Biochemist: What is the target?

Structural biologist: An M17 family peptidase N-terminal domain-containing protein from Nitrobacteraceae. Our sequence may be just one domain of it.

Biochemist: The target sequence is: SQAARGTLVVFSDDALKLGKATTKALGAAAALVERAAAASKFKGKTGATLDILAPEGVKVDRLLVIGTGKAEEIKETDLLKFGGVLAGKIGSSADTVTVIAELPSAEMTAEQAASVASGMLLRAYKFDRYKTKKKDDEEKRGTVN

The starting minibinder, which receives all the edits, is: MELTDDEIKLIALAMSLFFREKKPKRGKIIIIFPDKGKPYRLIGRAKKKDDGDFDVEFYLEEA

Where does it sit?

Structural biologist: The binder's first strand pairs with the target's strand from Thr96 to Ala101, and its first helix lies along the target's alanine-rich helix from Ala110 to Ala124. Every structure and outcome here comes from computation, and none from an assay.

Biochemist: Take glutamate 21 to isoleucine, lysine 28 to glutamate, isoleucine 30 to threonine and aspartate 35 to tyrosine together. Does predicted binding rise, fall or hold?

Structural biologist: It falls. Binder Glu21 and Asp35 start near like charges, the target's Asp128 and Glu107, while Lys28 and Ile30 pair with the target strand. The mutant has no reliable placement, so any benefit from relieving repulsion is hidden.

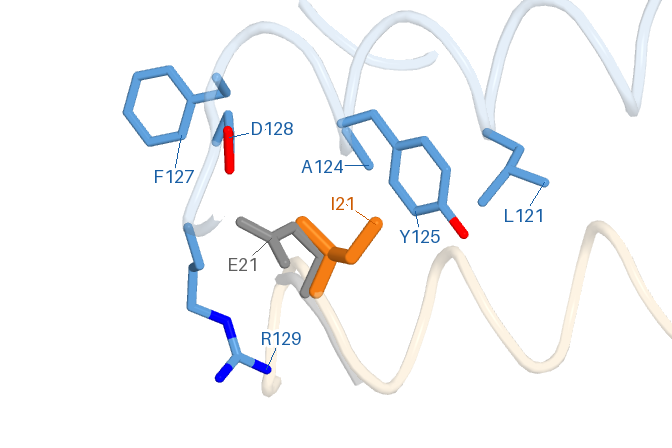
Glutamate 21 to isoleucine, overlaid on the earlier pose near target Ala124 and Asp128, with the old side chain gray, the new one orange and target residues blue. Each close-up shows one of several predicted models, with close polar atoms joined by dashes; the text follows the consensus of the predictions, so the two can differ.

Biochemist: Do isoleucine 32 to valine, phenylalanine 33 to serine, proline 34 to lysine and aspartate 35 to phenylalanine undermine the running best?

Structural biologist: Yes, they are predicted to. Binder Ile32, Phe33 and Pro34 originally rest against the target's Thr98, Ala101 and Ala21, respectively. Again the mutant's position is uncertain, and no single edit can be blamed.

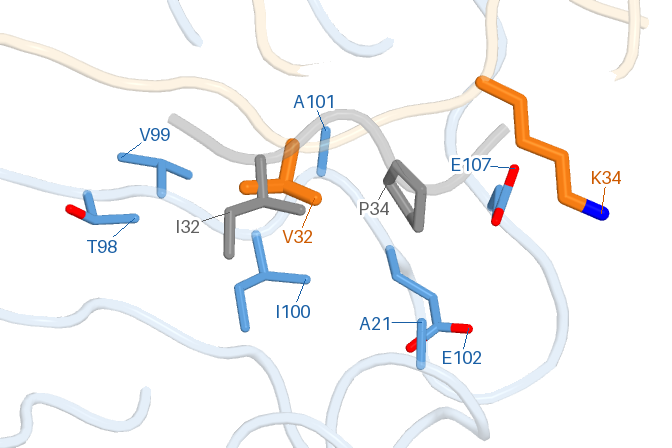
Isoleucine 32 to valine and proline 34 to lysine, with target Ala21, Thr98 and Ala101.

Biochemist: If we swap proline 24 to isoleucine, does the binder hold on differently?

Structural biologist: It is predicted to hold on far better, and becomes the running best. The loop proline makes no consistent contact, whereas isoleucine meets the target's Ser92, and binder Ile11 gains target Ala113. Removing proline's backbone constraint may also help the loop settle.

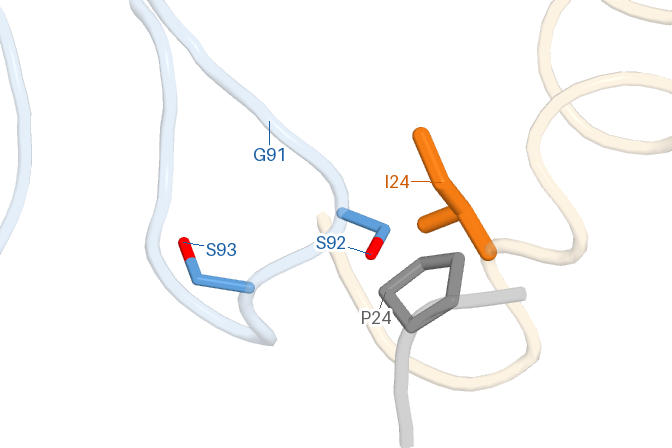
Proline 24 to isoleucine beside target Gly91, Ser92 and Ser93.

Biochemist: Is glutamate 7 to tyrosine an improvement on the running best?

Structural biologist: Yes, a large predicted one, so it is kept too. In the binder's helix, glutamate touches the target's Ala110, while tyrosine covers Glu111 as well. A ring probably suits this small-residue surface better than an acid beside another acid. The gain comes despite binder Leu3 leaving target Ala110 and binder Lys22 losing a hydrogen bond to target Ala87.

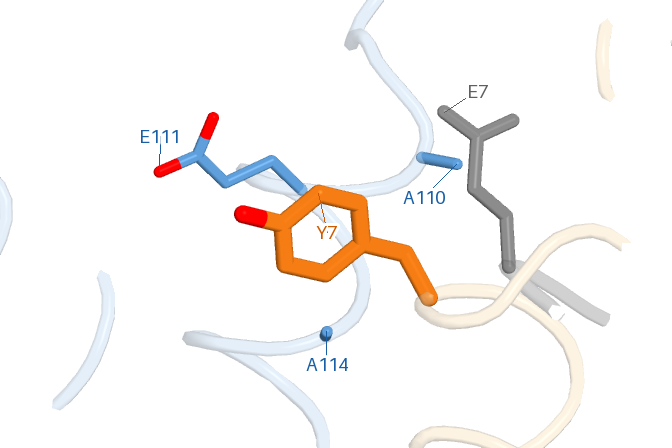
Glutamate 7 to tyrosine with target Ala110, Glu111 and Ala114.

Biochemist: Does leucine 10 to arginine raise, lower or preserve binding?

Structural biologist: It preserves predicted binding, and the running best stands. Either side chain only grazes the target's Ala114, so this helix position seems peripheral enough to accept a charge.

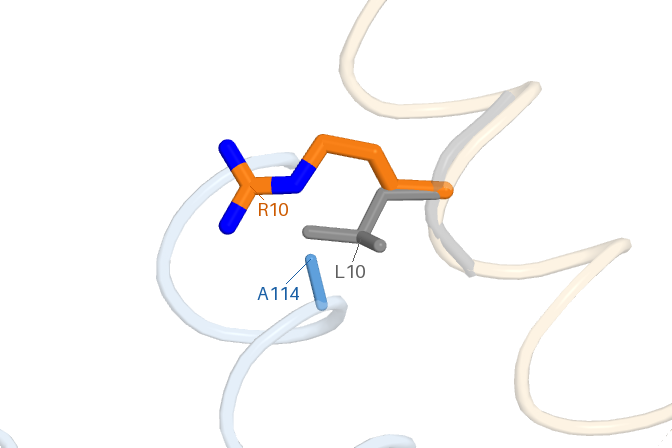
Leucine 10 to arginine near target Ala114.

Biochemist: Do aspartate 5 to alanine, isoleucine 8 to alanine, leucine 17 to tyrosine and lysine 36 to glutamate undercut the running best?

Structural biologist: Yes, predicted binding drops. Binder position 8 loses its packing against the target's Ala110, position 5 loses a faint touch there, and Tyr17 keeps leucine's contact with target Leu121. Binder position 36 retains its backbone hydrogen bond to target Glu107, but now brings a like charge. Lost packing and repulsion are both plausible causes.

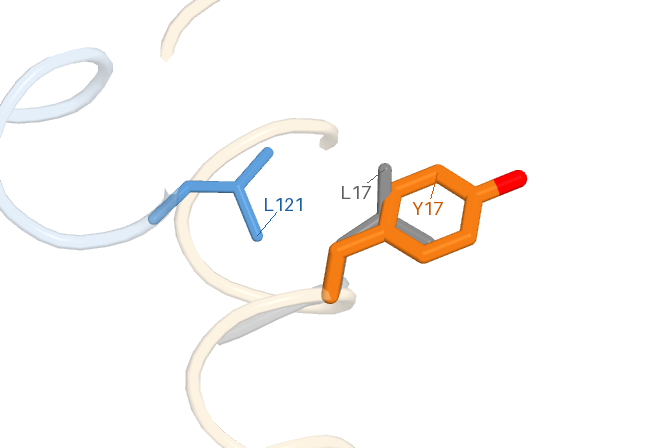
Leucine 17 to tyrosine against target Leu121.

Biochemist: With isoleucine 30 to serine, does the grip change?

Structural biologist: Yes, the modelled grip weakens. Serine keeps the backbone hydrogen bonds to the target's Val97 and Val99 and still touches Thr98, but no longer reaches Thr96. Isoleucine probably supplies both better coverage and a stronger preference for strand geometry.

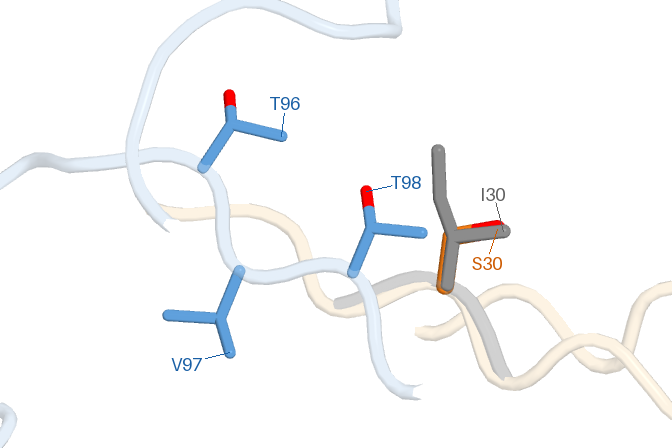
Isoleucine 30 to serine beside target Thr96, Val97 and Thr98.

Biochemist: Is glycine 27 to alanine a step forward?

Structural biologist: No, a predicted step backward. Early in the binder's strand, glycine brushes the target's Ala94 and Asp95, and alanine only Asp95. Such faint contacts explain little; perhaps the backbone needs glycine's flexibility.

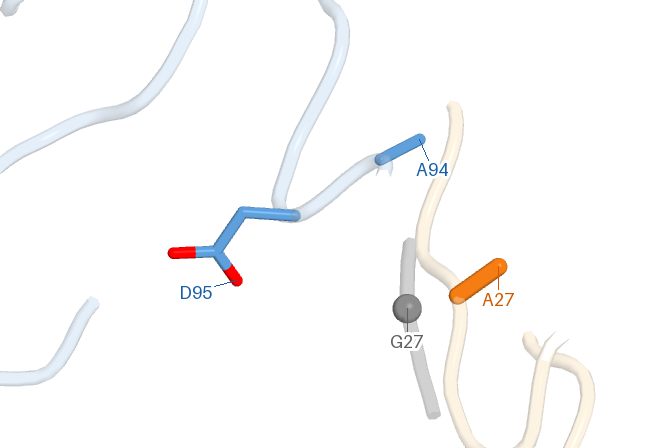
Glycine 27 to alanine near target Ala94 and Asp95.

Biochemist: What does isoleucine 32 to valine do to binding on its own?

Structural biologist: Predicted binding is preserved, so the running best stays. Valine gives up packing against the target's Thr98 and Ile100 but keeps the backbone bonds to Val99 and Ala101. Both residues are beta-branched and suit strands, which may matter more here than reach.

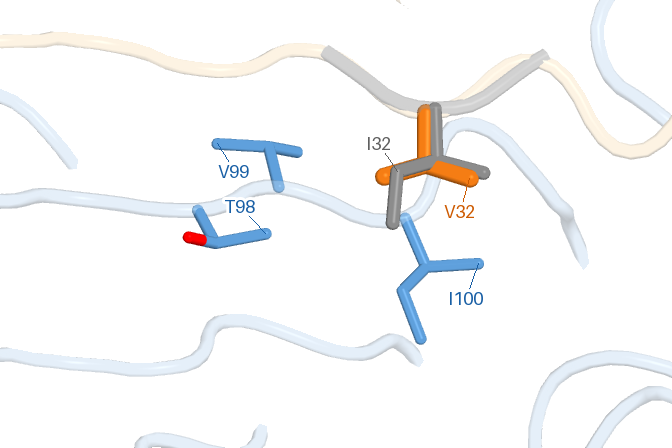
Isoleucine 32 to valine with target Thr98, Val99 and Ile100.

Biochemist: Do leucine 10 to glutamine, isoleucine 11 to valine, phenylalanine 18 to glutamine and glutamate 21 to valine undermine the running best?

Structural biologist: Yes, severely, in the prediction. Beforehand, binder Phe18 nestles among the target's Ala87, Ile90, Met120, Leu121 and Ala124. A polar glutamine in that hydrophobic patch is a suspect, but four helix positions change and the mutant cannot be placed with confidence.

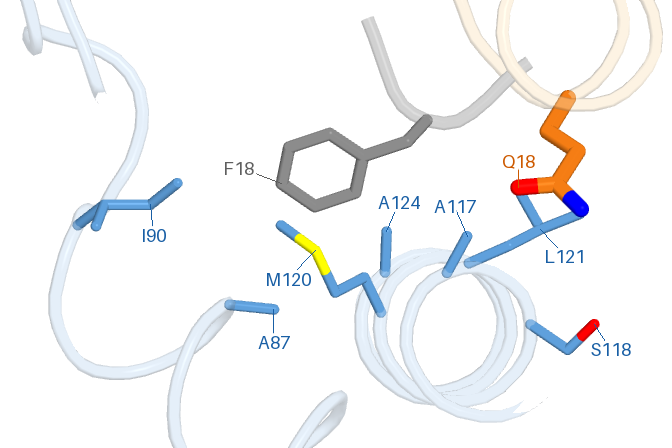
Phenylalanine 18 to glutamine, overlaid on the earlier pose among target Ala87, Ile90, Met120, Leu121 and Ala124.

Biochemist: If we make only isoleucine 11 to valine, does the binder hold on differently?

Structural biologist: Not really; the predicted hold is similar, and isoleucine stays. Valine still sits against the target's Ala113 and Ala114, so a smaller hydrophobic residue appears sufficient. This edit alone cannot account for the previous mutant's loss.

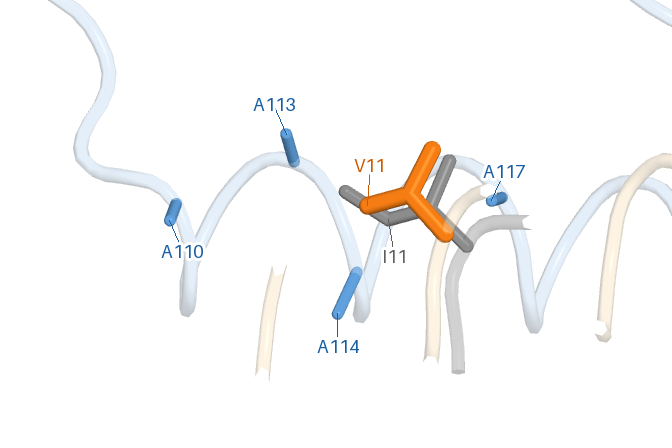
Isoleucine 11 to valine against target Ala113 and Ala114.

Biochemist: Do tyrosine 7 to glutamine, phenylalanine 18 to tryptophan, isoleucine 30 to methionine and proline 34 to valine improve on the running best?

Structural biologist: No, they are a long step backward in the prediction. The binder shifts. Its Gln7 trades the target's Ala110 and Glu111 for Ala114, and Trp18 retains only Ile90 from the hydrophobic patch. Binder Met30 loses target Thr96, and Val34 moves from target Ala21 and Glu102 to Glu107. Tryptophan may be too bulky, though its effect isn't isolated.

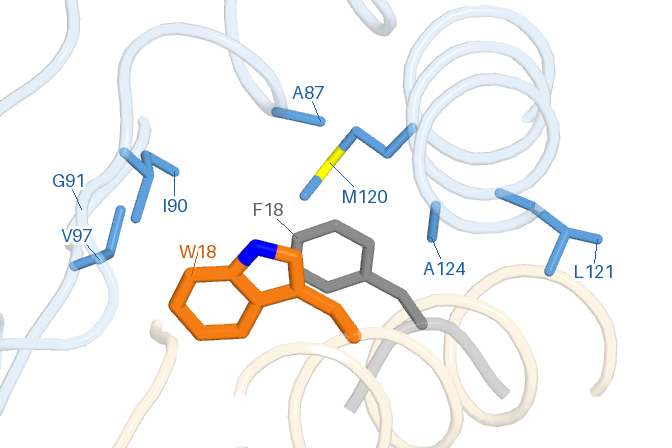
Phenylalanine 18 to tryptophan with target Ala87, Ile90 and Met120.

Biochemist: Which way does binding go with isoleucine 11 to methionine, methionine 15 to tyrosine, glutamate 21 to phenylalanine and isoleucine 30 to asparagine?

Structural biologist: Predicted binding falls sharply. Yet binder Met11 adds the target's Ala117, Tyr15 keeps Ala117 and Met120, and Phe21 spreads from Ala124 onto Leu121, Tyr125 and Asp128. Binder Asn30 loses target Thr96 but hydrogen-bonds to Thr98. The contacts don't explain so large a drop, though asparagine, like serine, may support the strand poorly.

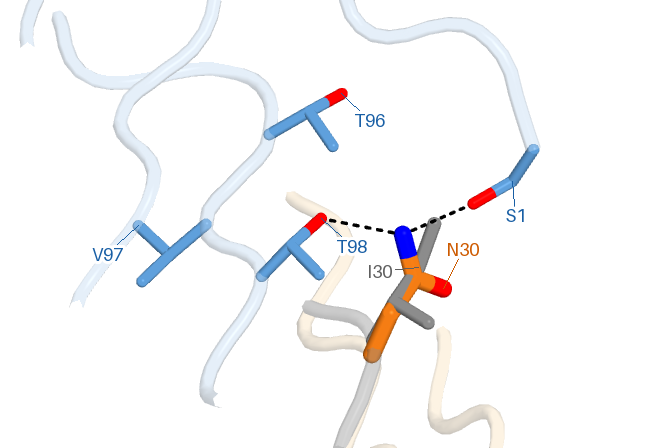
Isoleucine 30 to asparagine beside target Thr96, Val97 and Thr98.

Biochemist: Does phenylalanine 18 to leucine undermine the running best?

Structural biologist: Yes, the predicted loss is large. Leucine keeps the target's Ala87 and Met120 but loses Ile90, Leu121 and Ala124, and binder Met15 comes away from target Ala117 and Met120. Hydrophobicity alone seems insufficient; the patch probably suits phenylalanine's size and flat shape.

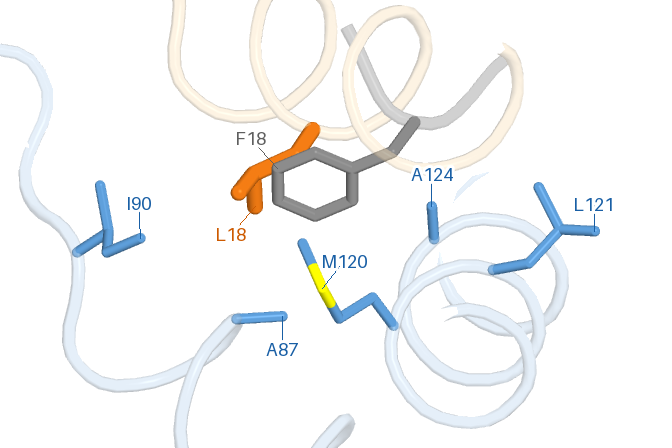
Phenylalanine 18 to leucine among target Ala87, Ile90, Met120, Leu121 and Ala124.

Biochemist: If we swap aspartate 5 to tryptophan, is the hold any different?

Structural biologist: It is predicted to be much the same, and we keep aspartate. That residue just skims the target's Ala110 from the start of the binder's helix, and tryptophan finds no lasting contact, so its bulk apparently goes unused.

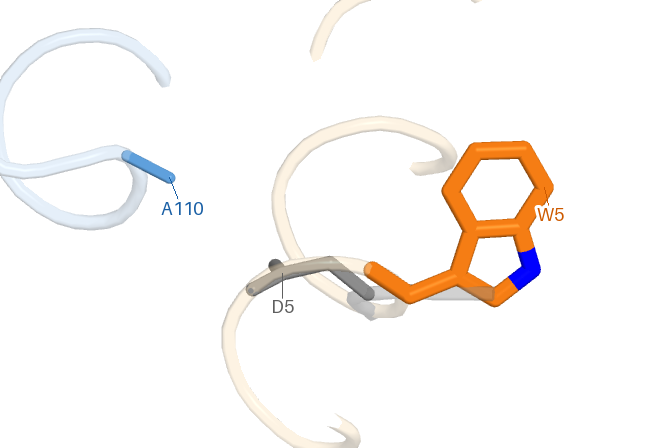
Aspartate 5 to tryptophan near target Ala110.

Biochemist: Are lysine 23 to glutamate, lysine 28 to glutamine, proline 34 to asparagine and proline 39 to serine an improvement together?

Structural biologist: Yes, a predicted improvement, and all four enter the running best. Binder Asn34 leaves proline's contacts with the target's Ala21 and Glu102, hydrogen-bonding instead to Glu107 and the Met108 backbone. Unlike proline, it has a backbone NH to offer. Binder positions 39 and 23 previously lack consistent contacts; now Ser39 bonds to target Glu107, and Glu23 brushes target Ser93 and Ala94.

The pose also shifts. Binder Gln28 leaves the target's Thr96 and pairs with Val97 and Val99, as Ile30 did, suggesting a two-residue slide of the strand. Binder Met15 loses its packing, and Phe18 loses target Ile90. No edit can be credited individually.

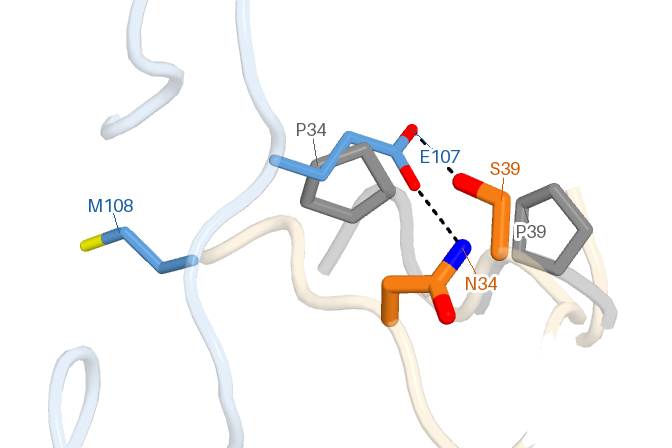
Proline 34 to asparagine and proline 39 to serine near target Glu107 and Met108, with the old binder overlaid on the new pose.

Biochemist: Does aspartate 50 to lysine raise, lower or preserve binding?

Structural biologist: It lowers predicted binding. Neither residue in this binder loop touches the target consistently, yet the pose moves. Binder Lys22 loses contacts with the target's Ala87 and Ser93, and Ile24 leaves Val97, although Phe18 regains Ile90 and Gln28 bonds to Asp95 and Thr96. The charge reversal presumably acts indirectly.

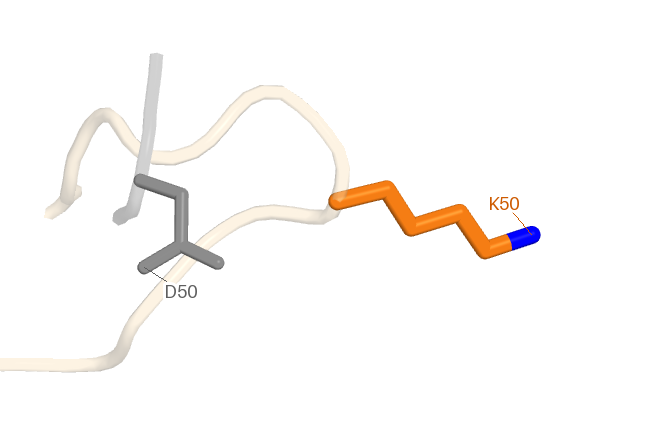
Aspartate 50 to lysine, with the old binder overlaid on the new pose and no target residue close enough to draw.

Biochemist: Which design is best overall?

Structural biologist: The one carrying Tyr7, Glu23, Ile24, Gln28, Asn34 and Ser39. It is predicted to bind far better than the start, with a confidently modelled interface.

Its sequence is: MELTDDYIKLIALAMSLFFREKEIKRGQIIIIFNDKGKSYRLIGRAKKKDDGDFDVEFYLEEA

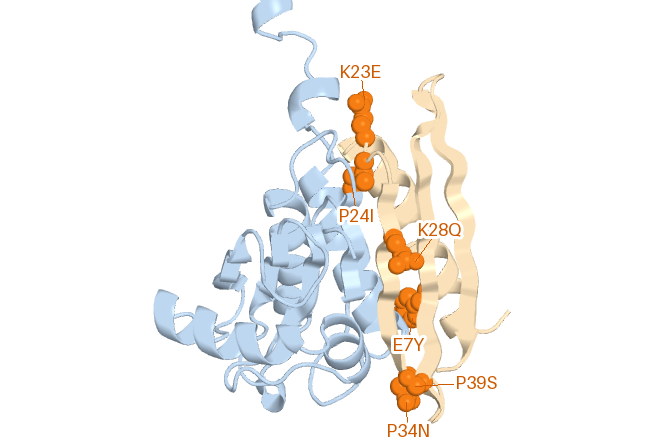
The final complex, with the target pale blue, the binder pale orange and side chains that differ from the start as orange spheres.

Biochemist: So what does this target want from a binder?

Structural biologist: The predictions favor a helix with a hydrophobic face beside a paired strand. On the binder's helix, that means tyrosine at 7 over the target's Ala110 and Glu111, isoleucine or valine at 11 against Ala113 and Ala114, and phenylalanine at 18 against Ala87, Met120 and Ala124. In the final model, binder Glu21 also forms a salt bridge with target Arg129, and binder Arg26 with target Asp95.

In the binder's loop and strand, they favor isoleucine over proline at 24, and backbone pairing along the target's Asp95 to Ala101. Before the strand slides, they prefer glycine at 27 and isoleucine at 30, and accept valine at 32. Hydrogen-bond donors at 34 and 39 suit target Glu107, though that evidence comes from combined edits.

Binder positions 5 and 10 tolerate the single changes tried. The predictions argue against shrinking binder Phe18, putting serine at 30, reversing the charge at 50 and, more tentatively, placing an acid beside the target's Glu107.